# Mutating a nanobody against a Streptomyces STAS domain-containing protein

The target, a STAS domain-containing protein from Streptomyces: MTGEDRTGQVACTRTDDGHSFYRGPGDADVFRQPTGPDGTARVRASGEFDMESVSGLVQALADARDEGATRVMLDLSGVTFGDSTFLNVLIRTHRSGELVLVGDSPRHLRKLFELTGTEHLFRHVRTS

The starting nanobody, numbered sequentially along its chain: EVQLVESGGGLVQAGGSLRLSCVASGITIGGNILAWYRQPPGNERDWVATILDDITLYADSVKGRFTVSRDNAKNTLYLQMNSLEPEDTATYYCWDNRGDIWGQGTLVTVSS

Predicted starting complex, target first:
């Protein structure tokens, strides 16, 4: 298995406009725009993310950093479930560079952030 | 059955130290998000500290004084509390994310 070809069975395709789509196991989907000239990568996640389904998100965030992104704007509004594995990915992404959570986080994610004391760790930008 | 049981609370003078324990049964805590909370008399529960893998996080009010740790072999979460202040008086609870469960709490009273 080569490292580029094997991302934990994550299918990654480019859309016609040059964005990247990552389909993880189940319905855990991630959409990534190319990193802009200001160093910002925009990533949107939808579906359920746990140890078995998080690989697409991990790959998308890694690809953004490999493109030179210094800031990741991550939209979690479509995330229907996230557990400790999902939170670990967010914390590690925050520690490796600027991470901004955009949009309204779903209630169960807000509860996870509150109960774990991580709500104030992340910068939140509501775009309603 | 999943249970979390806190212990180690008691009466201590300001400036003193206590070590709290939270023993889990019915669930293995390795790899989980574990947290300490406290509830001062007549107030809401406040977050104190979180441990996730090798990541530790602390409320500003306890940074440098409290240390969260765990011993996976003993299935136990710890909170080392140093330089205690009267404002640290509270019932302390542990919480496990995987089971979404709380312990029954252990009372810490810090006298001036």
């Amino acid at each position: 298995m080569t490292g580029e070809d094997r991302t934990g069975q994550v299918a990654c395709t480019r859309t016609d406009d040059g964005h990247s789509f990552y389909r993880g196991p189940g319905d855990a989907d991630v959409f990534r725009q190319p990193t802009g000239p200001d160093g910002t990568a925009r990533v949107r996640a939808s579906g359920e993310f746990d140890m078995e389904s998080v690989s697409g998100l991990v790959q998308a965030l890694a690809d953004a950093r490999d493109e030179g992104a210094t800031r990741v704007m991550l939209d979690l509004s479509g995330v229907t479930f996230g557990d400790s594995t999902f939170l670990n990915v967010l914390i590690r992404t925050h520690r490796s560079g600027e991470l901004v959570l955009v949009g309204d986080s779903p209630r169960h994610l807000r509860k996870l952030f509150e109960l774990t004391g991580t709500e104030h760790l992340f910068r939140h930008v509501r775009t309603s | 059955e999943v249970q979390l049981v806190e212990s180690g609370g008691g009466l201590v003078q300001a400036g003193g130290s206590l070590r709290l324990s939270c023993v889990a049964s019915g669930i293995t805590i390795g790899g989980n998000i574990l947290a300490w909370y406290r509830q001062p008399p007549g107030n809401e529960r406040d977050w104190v500290a979180t441990i996730l893998d090798d990541i530790t996080l602390y409320a500003d009010s306890v940074k440098g004084r409290f240390t969260v740790s765990r011993d996976n072999a003993k299935n136990t979460l710890y909170l080392q509390m140093n330089s205690l202040e009267p404002e640290d008086t509270a019932t302390y609870y542990c919480w496990d994310n995987r089971g979404d469960i709380w312990g029954q709490g252990t009372l810490v009273t810090v006298s001036s």

All structures and binding changes described here are computational predictions, not experimental observations.

## Mutant 1

The nanobody takes two mutations, leucine 57 to aspartate and tryptophan 95 to phenylalanine. Leu57, in CDR2, grazes the target's Arg95, Thr116 and Thr118, while Trp95, in CDR3, rests against target Leu115 and Thr116. Predicted affinity decreases sharply, and the starting design remains the parent. The mutant cannot be placed reliably on the target. A smaller ring may cover Leu115 poorly, or the new charge may be unwelcome, but the two effects cannot be separated.

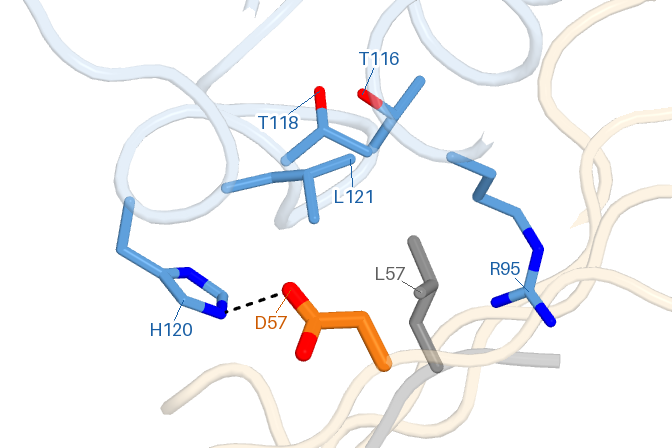
Leucine 57 to aspartate, with the old side chain gray, the new one orange, and target residues including Arg95, Thr116 and Thr118 blue. The close-ups each come from a single predicted structure, whose polar contacts are dashed; only those that persist from model to model count as bonds in the text.

## Mutant 2

Next is isoleucine 55 to proline, at a CDR2 residue that leans on target Ile91. The calculation disfavors it, and the parent stays. No dependable binding mode emerges; proline probably gives up a hydrophobic contact while also constraining the loop's backbone.

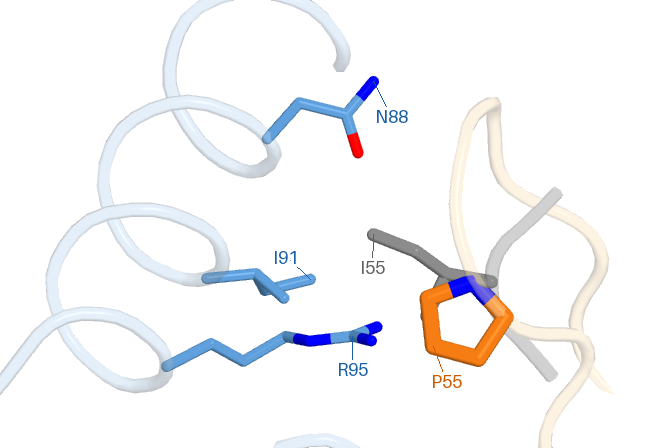
Isoleucine 55 to proline, with target Asn88, Ile91 and Arg95.

## Mutant 3

This mutant pairs aspartate 53 to glutamate in CDR2 with asparagine 97 to aspartate in CDR3. Asp53 hydrogen-bonds to target Asn88, and Asn97 only brushes target Leu112. The pair is predicted to be neutral and is not kept. Glu53 preserves the hydrogen bond and adds a salt bridge to target Arg92, while Asp97 lightly touches target Ser84. An exposed salt bridge may barely repay the cost of shedding water and ordering a longer side chain.

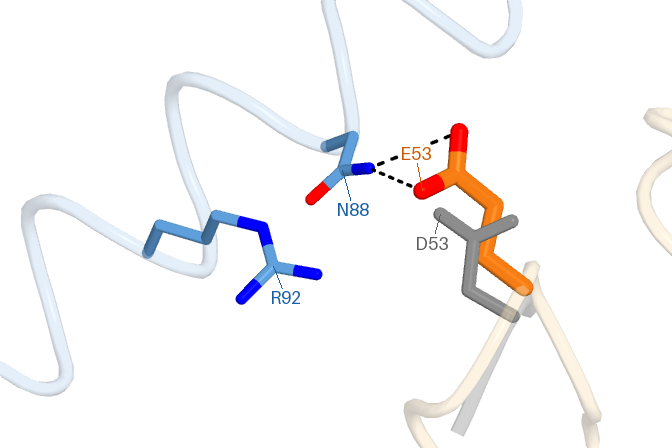
Aspartate 53 to glutamate, with target Asn88 and Arg92.

## Mutant 4

Leucine 52 to methionine alters a CDR2 side chain lying against Asn88 and Ile91 on a target helix. It is predicted to be strongly deleterious, so the parent is unchanged. The position of the mutant on the target is uncertain. Methionine is also hydrophobic, which suggests that its longer, unbranched shape is the difficulty.

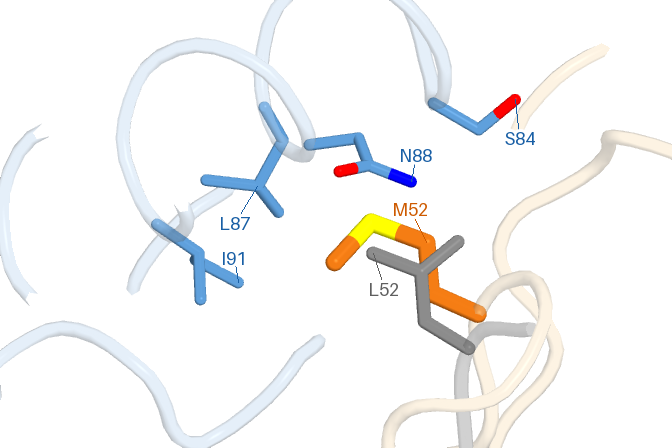
Leucine 52 to methionine, with target Ser84, Leu87, Asn88 and Ile91.

## Mutant 5

Here asparagine 32 to aspartate accompanies aspartate 53 to isoleucine. Asn32, in CDR1, has no persistent contact with the target, and Asp53 makes its hydrogen bond to target Asn88. Together they are expected to enhance affinity, and this mutant becomes the parent.

Ile53 trades the hydrogen bond for packing against target Ser84 and Asn88, while Asp32 still finds no lasting partner. Covering the helix with a nonpolar side chain may be worth more than an exposed hydrogen bond, though neither mutation is tested alone.

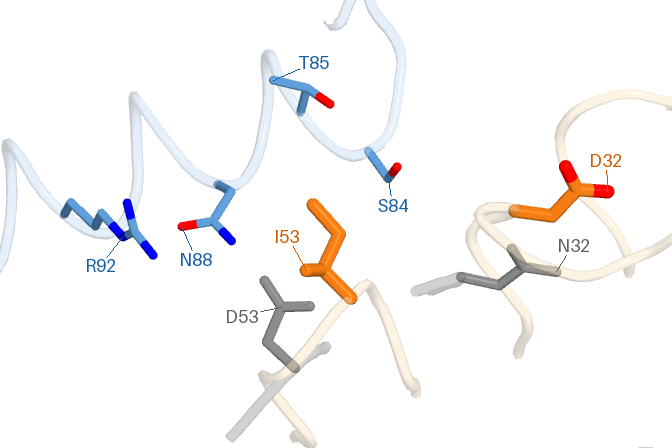
Aspartate 53 to isoleucine and asparagine 32 to aspartate, with target Ser84, Thr85, Asn88 and Arg92.

## Mutant 6

Threonine 50 to histidine replaces a CDR2 residue that both nestles against target Thr116 and hydrogen-bonds to its backbone. A large decrease in affinity is predicted, and Thr50 stays. The calculation finds no convincing complex. An imidazole ring is probably too bulky to make the bond from where the small hydroxyl sits.

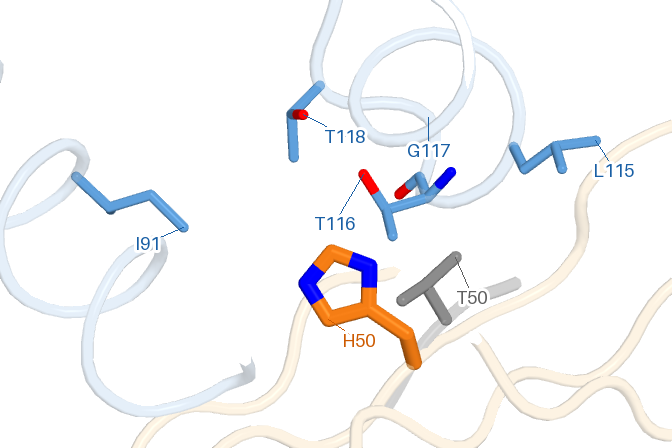
Threonine 50 to histidine, with target Leu115, Thr116, Gly117 and Thr118.

## Mutant 7

The mutations are isoleucine 33 to valine and leucine 52 to phenylalanine. Ile33, in CDR1, contacts target Ser84, Leu87 and Thr116; in the current parent, Leu52 meets target Ser84, Leu87 and Ile91. The combination is strongly disfavored by the calculation and is dropped. With no trustworthy pose, one can only suggest that shortening one side chain and enlarging the other spoils their joint fit around Leu87.

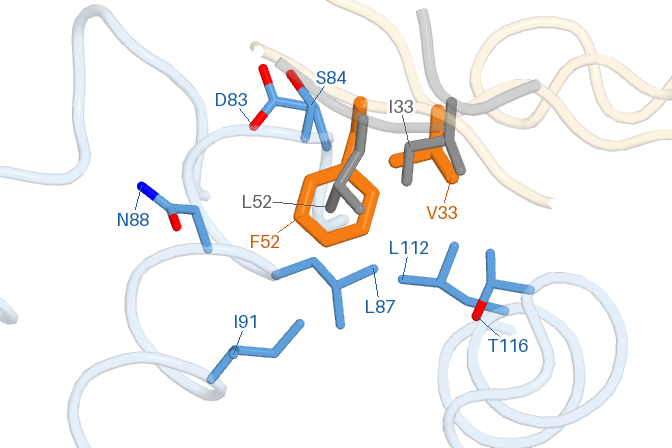
Isoleucine 33 to valine and leucine 52 to phenylalanine, with target Ser84, Leu87, Ile91 and Thr116.

## Mutant 8

Leucine 57 to valine shortens a nanobody side chain that just skims target Thr116 and Thr118. This is expected to reduce affinity, and the parent stands. The binding mode becomes uncertain, which such faint contacts do not readily explain. Leu57 may help support the nanobody's own CDR2.

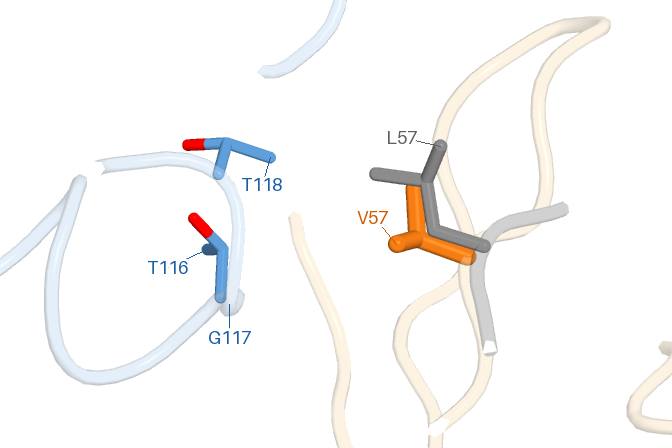
Leucine 57 to valine, with target Thr116, Gly117 and Thr118.

## Mutant 9

Leucine 52 to phenylalanine now comes alone, again replacing the side chain that meets target Ser84, Leu87 and Ile91. It is predicted to be harmful and is not adopted. The complex is poorly defined, perhaps because the ring crowds the helix. The penalty is smaller than in mutant 7, suggesting that valine at nanobody position 33 adds a cost there.

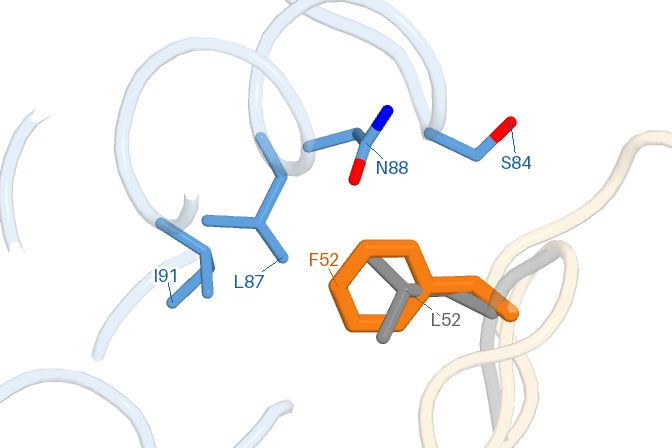
Leucine 52 to phenylalanine, with target Ser84, Leu87, Asn88 and Ile91.

## Mutant 10

Alanine 35 to phenylalanine is combined with threonine 50 to proline. Ala35, in CDR1, makes glancing contact with target Leu115, and Thr50 holds the backbone of target Thr116. Predicted affinity decreases steeply, leaving the parent in place. No reliable arrangement is found. Either mutation could be responsible: proline removes the hydroxyl and can distort a strand, while phenylalanine needs far more room than alanine.

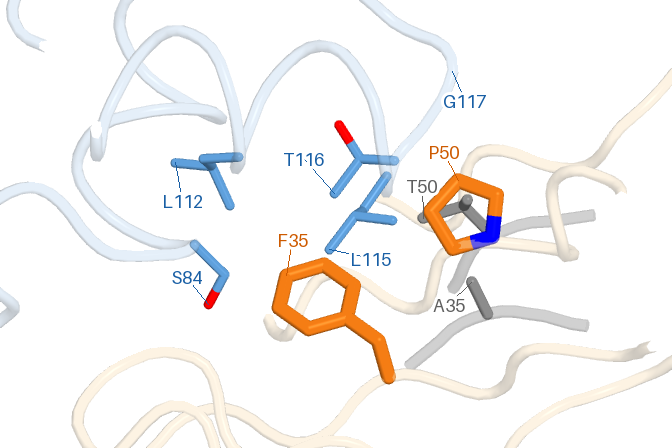
Threonine 50 to proline and alanine 35 to phenylalanine, with target Leu112, Leu115, Thr116 and Gly117.

## Mutant 11

Tryptophan 95 to arginine exchanges the CDR3 ring that covers target Leu115 and Thr116. The mutation is expected to reduce affinity greatly, and Trp95 is retained. The mutant has no well-defined pose. A flexible, charged side chain is probably a poor substitute for a broad aromatic face over leucine, and target Lys111 nearby might repel it.

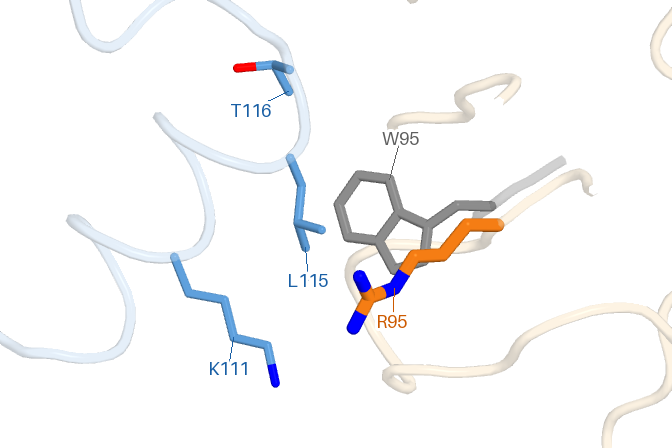
Tryptophan 95 to arginine, with target Lys111, Leu115 and Thr116.

## Mutant 12

Threonine 50 to isoleucine returns to the nanobody residue that packs against and hydrogen-bonds to target Thr116. This is predicted to be very harmful, so the parent carries on. Again the docking is uncertain. Isoleucine keeps threonine's beta branch but is larger and has no hydroxyl, so, as with histidine, the likely problem is the loss of a compact hydrogen-bond donor.

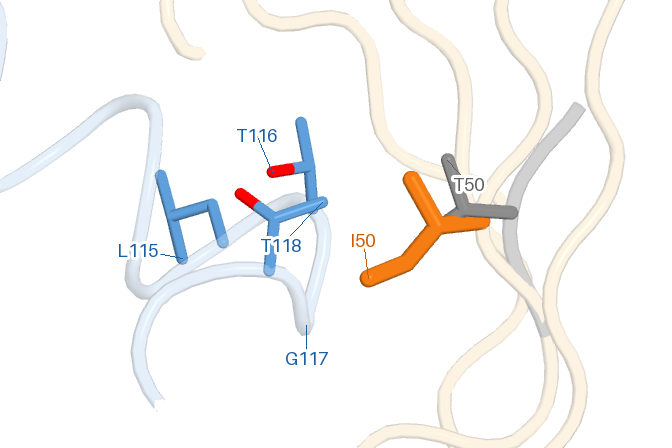
Threonine 50 to isoleucine, laid onto the parent's pose, with target Leu115, Thr116, Gly117 and Thr118.

## Mutant 13

Leucine 52 to methionine is tried on the current parent, where the leucine touches target Ser84, Leu87 and Ile91. The calculation disfavors it, and it is set aside. Met52 still reaches Leu87 and Ile91 but loses Ser84, and the nanobody's Ile53 comes away from target Ser84 and Asn88. The longer side chain seems to hold the loop off the helix.

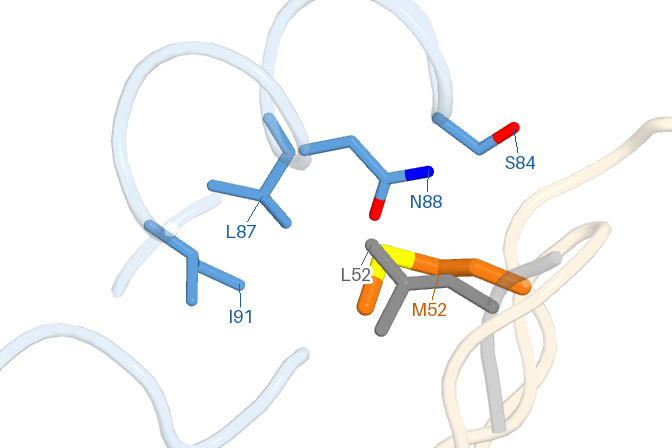
Leucine 52 to methionine, with target Ser84, Leu87, Asn88 and Ile91.

## Mutant 14

Leucine 52 to arginine puts a charge where the nanobody meets target Ser84, Leu87 and Ile91. It is predicted to be severely deleterious and is not carried forward. No credible complex results, plausibly because arginine is both too long and too costly to bury against two aliphatic side chains.

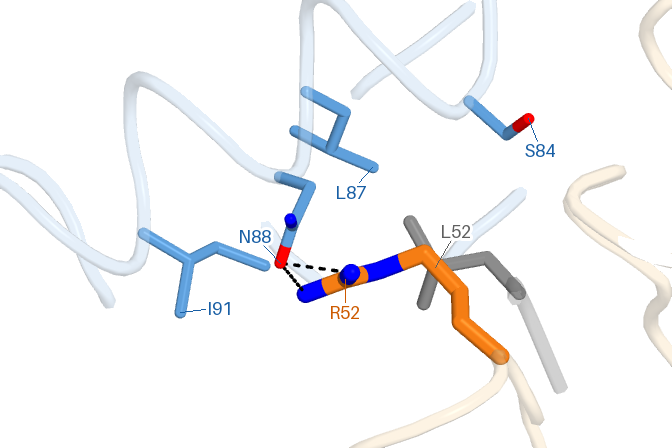
Leucine 52 to arginine, with target Ser84, Leu87, Asn88 and Ile91.

## Mutant 15

With leucine 52 to tryptophan, an indole takes the leucine's place against target Ser84, Leu87 and Ile91. Predicted affinity decreases by a wide margin, and the parent is kept. The mutant cannot be docked with any certainty. As with phenylalanine, the extra hydrophobic surface probably has nowhere to go.

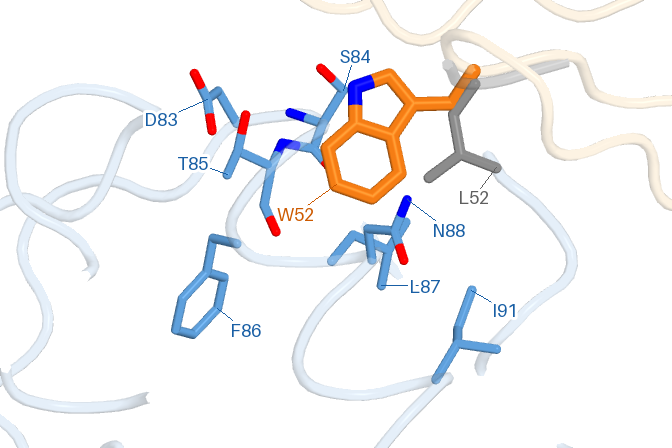
Leucine 52 to tryptophan, laid onto the parent's pose, with target Ser84, Leu87, Asn88 and Ile91.

## Mutant 16

Glycine 31 to asparagine adds a side chain to a CDR1 residue whose backbone hydrogen-bonds to target Ser84. The mutation is predicted to be beneficial and joins the parent. Asn31 makes the same backbone bond and nothing new, so the contacts do not explain the gain. Replacing a flexible glycine may steady the loop.

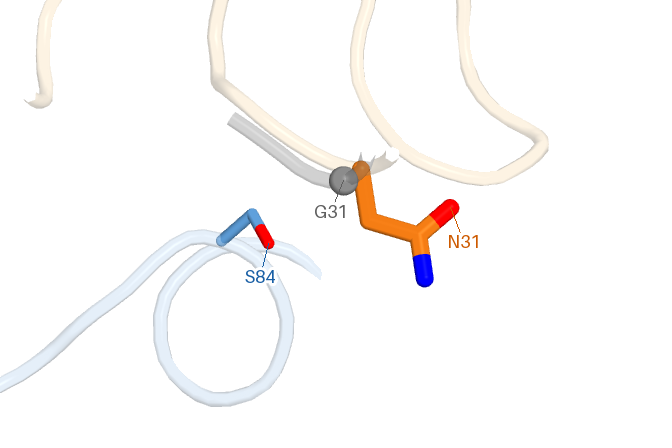
Glycine 31 to asparagine, with target Ser84.

## Mutant 17

Leucine 52 to valine removes one carbon from the nanobody side chain, which in this parent contacts target Leu87, Asn88 and Ile91. Predicted affinity increases substantially, and this mutant is the new parent.

Val52 keeps all three contacts, adds target Ser84, and hydrogen-bonds to Asn88 through its backbone. The nanobody's Ile55 also gains packing against target Arg92. A shorter side chain apparently lets CDR2 settle closer to the helix, which would also explain why every larger replacement is disfavored.

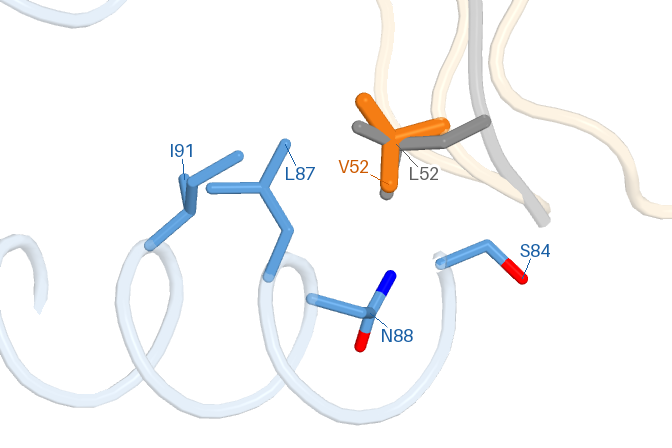
Leucine 52 to valine, with target Ser84, Leu87, Asn88 and Ile91.

## Mutant 18

Valine 52 to threonine comes with isoleucine 55 to glutamine. Val52 sits against target Ser84, Leu87, Asn88 and Ile91, with its backbone bond to Asn88, and Ile55 lies on target Ile91 and Arg92. The pair is expected to reduce affinity greatly, and the parent is retained.

Thr52 hydrogen-bonds to Asn88 but loses the valine's packing, and the nanobody's Ile53 lets go of Ser84. Gln55 maintains the isoleucine's contacts and hydrogen-bonds to target Arg95, as does the backbone of nanobody Thr56. The added bonds seem not to compensate for the lost nonpolar packing, although the two mutations are not tested separately.

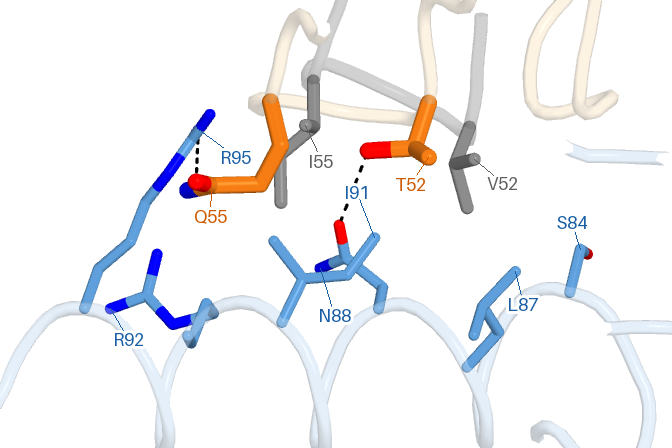
Isoleucine 55 to glutamine and valine 52 to threonine, with target Leu87, Asn88, Ile91, Arg92 and Arg95.

## What the predictions favor for this target

The best design is mutant 17, which carries Asn31, Asp32, Val52 and Ile53. It has a confidently modelled interface and is strongly favored over the start.

Its sequence: EVQLVESGGGLVQAGGSLRLSCVASGITIGNDILAWYRQPPGNERDWVATIVIDITLYADSVKGRFTVSRDNAKNTLYLQMNSLEPEDTATYYCWDNRGDIWGQGTLVTVSS

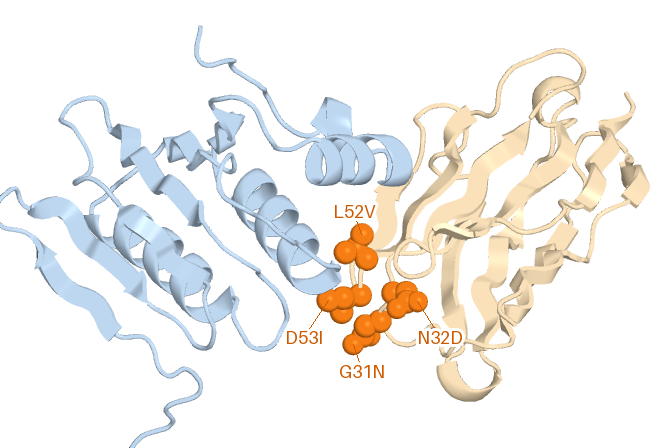
The final complex, with the target pale blue, the nanobody pale orange, and side chains that differ from the start as orange spheres.

Along the target helix bearing Ser84, Leu87, Asn88 and Ile91, the predictions favor compact, branched, nonpolar side chains. Nanobody position 52 is the clearest case: valine does better than leucine, while methionine, phenylalanine, tryptophan and arginine do worse. Ile33, Ile53 and Ile55 complete this packing. Polar contacts accompany it, with the backbone of nanobody Asn31 bonding to target Ser84, and nanobody Asp54 bonding to target Asn88 and forming a salt bridge with Arg92.

Around target Leu115, Thr116 and Gly117, the predictions favor aromatic cover and hydrogen bonds to the target's backbone. Nanobody Thr50 supplies a small hydroxyl that no tested replacement matches, and Trp95 supplies a broad ring. Framework residues Tyr37 and Trp47 bond to the backbones of Leu115 and Thr116 respectively, though they, like Asp54, are never varied. Leu57 also appears worth keeping despite its faint contacts.

The calculations argue against bulk at nanobody positions 50 and 52, a positive charge at 52 or 95, and proline at 55. They also caution against giving up close nonpolar packing for extra hydrogen bonds at the edge of the interface.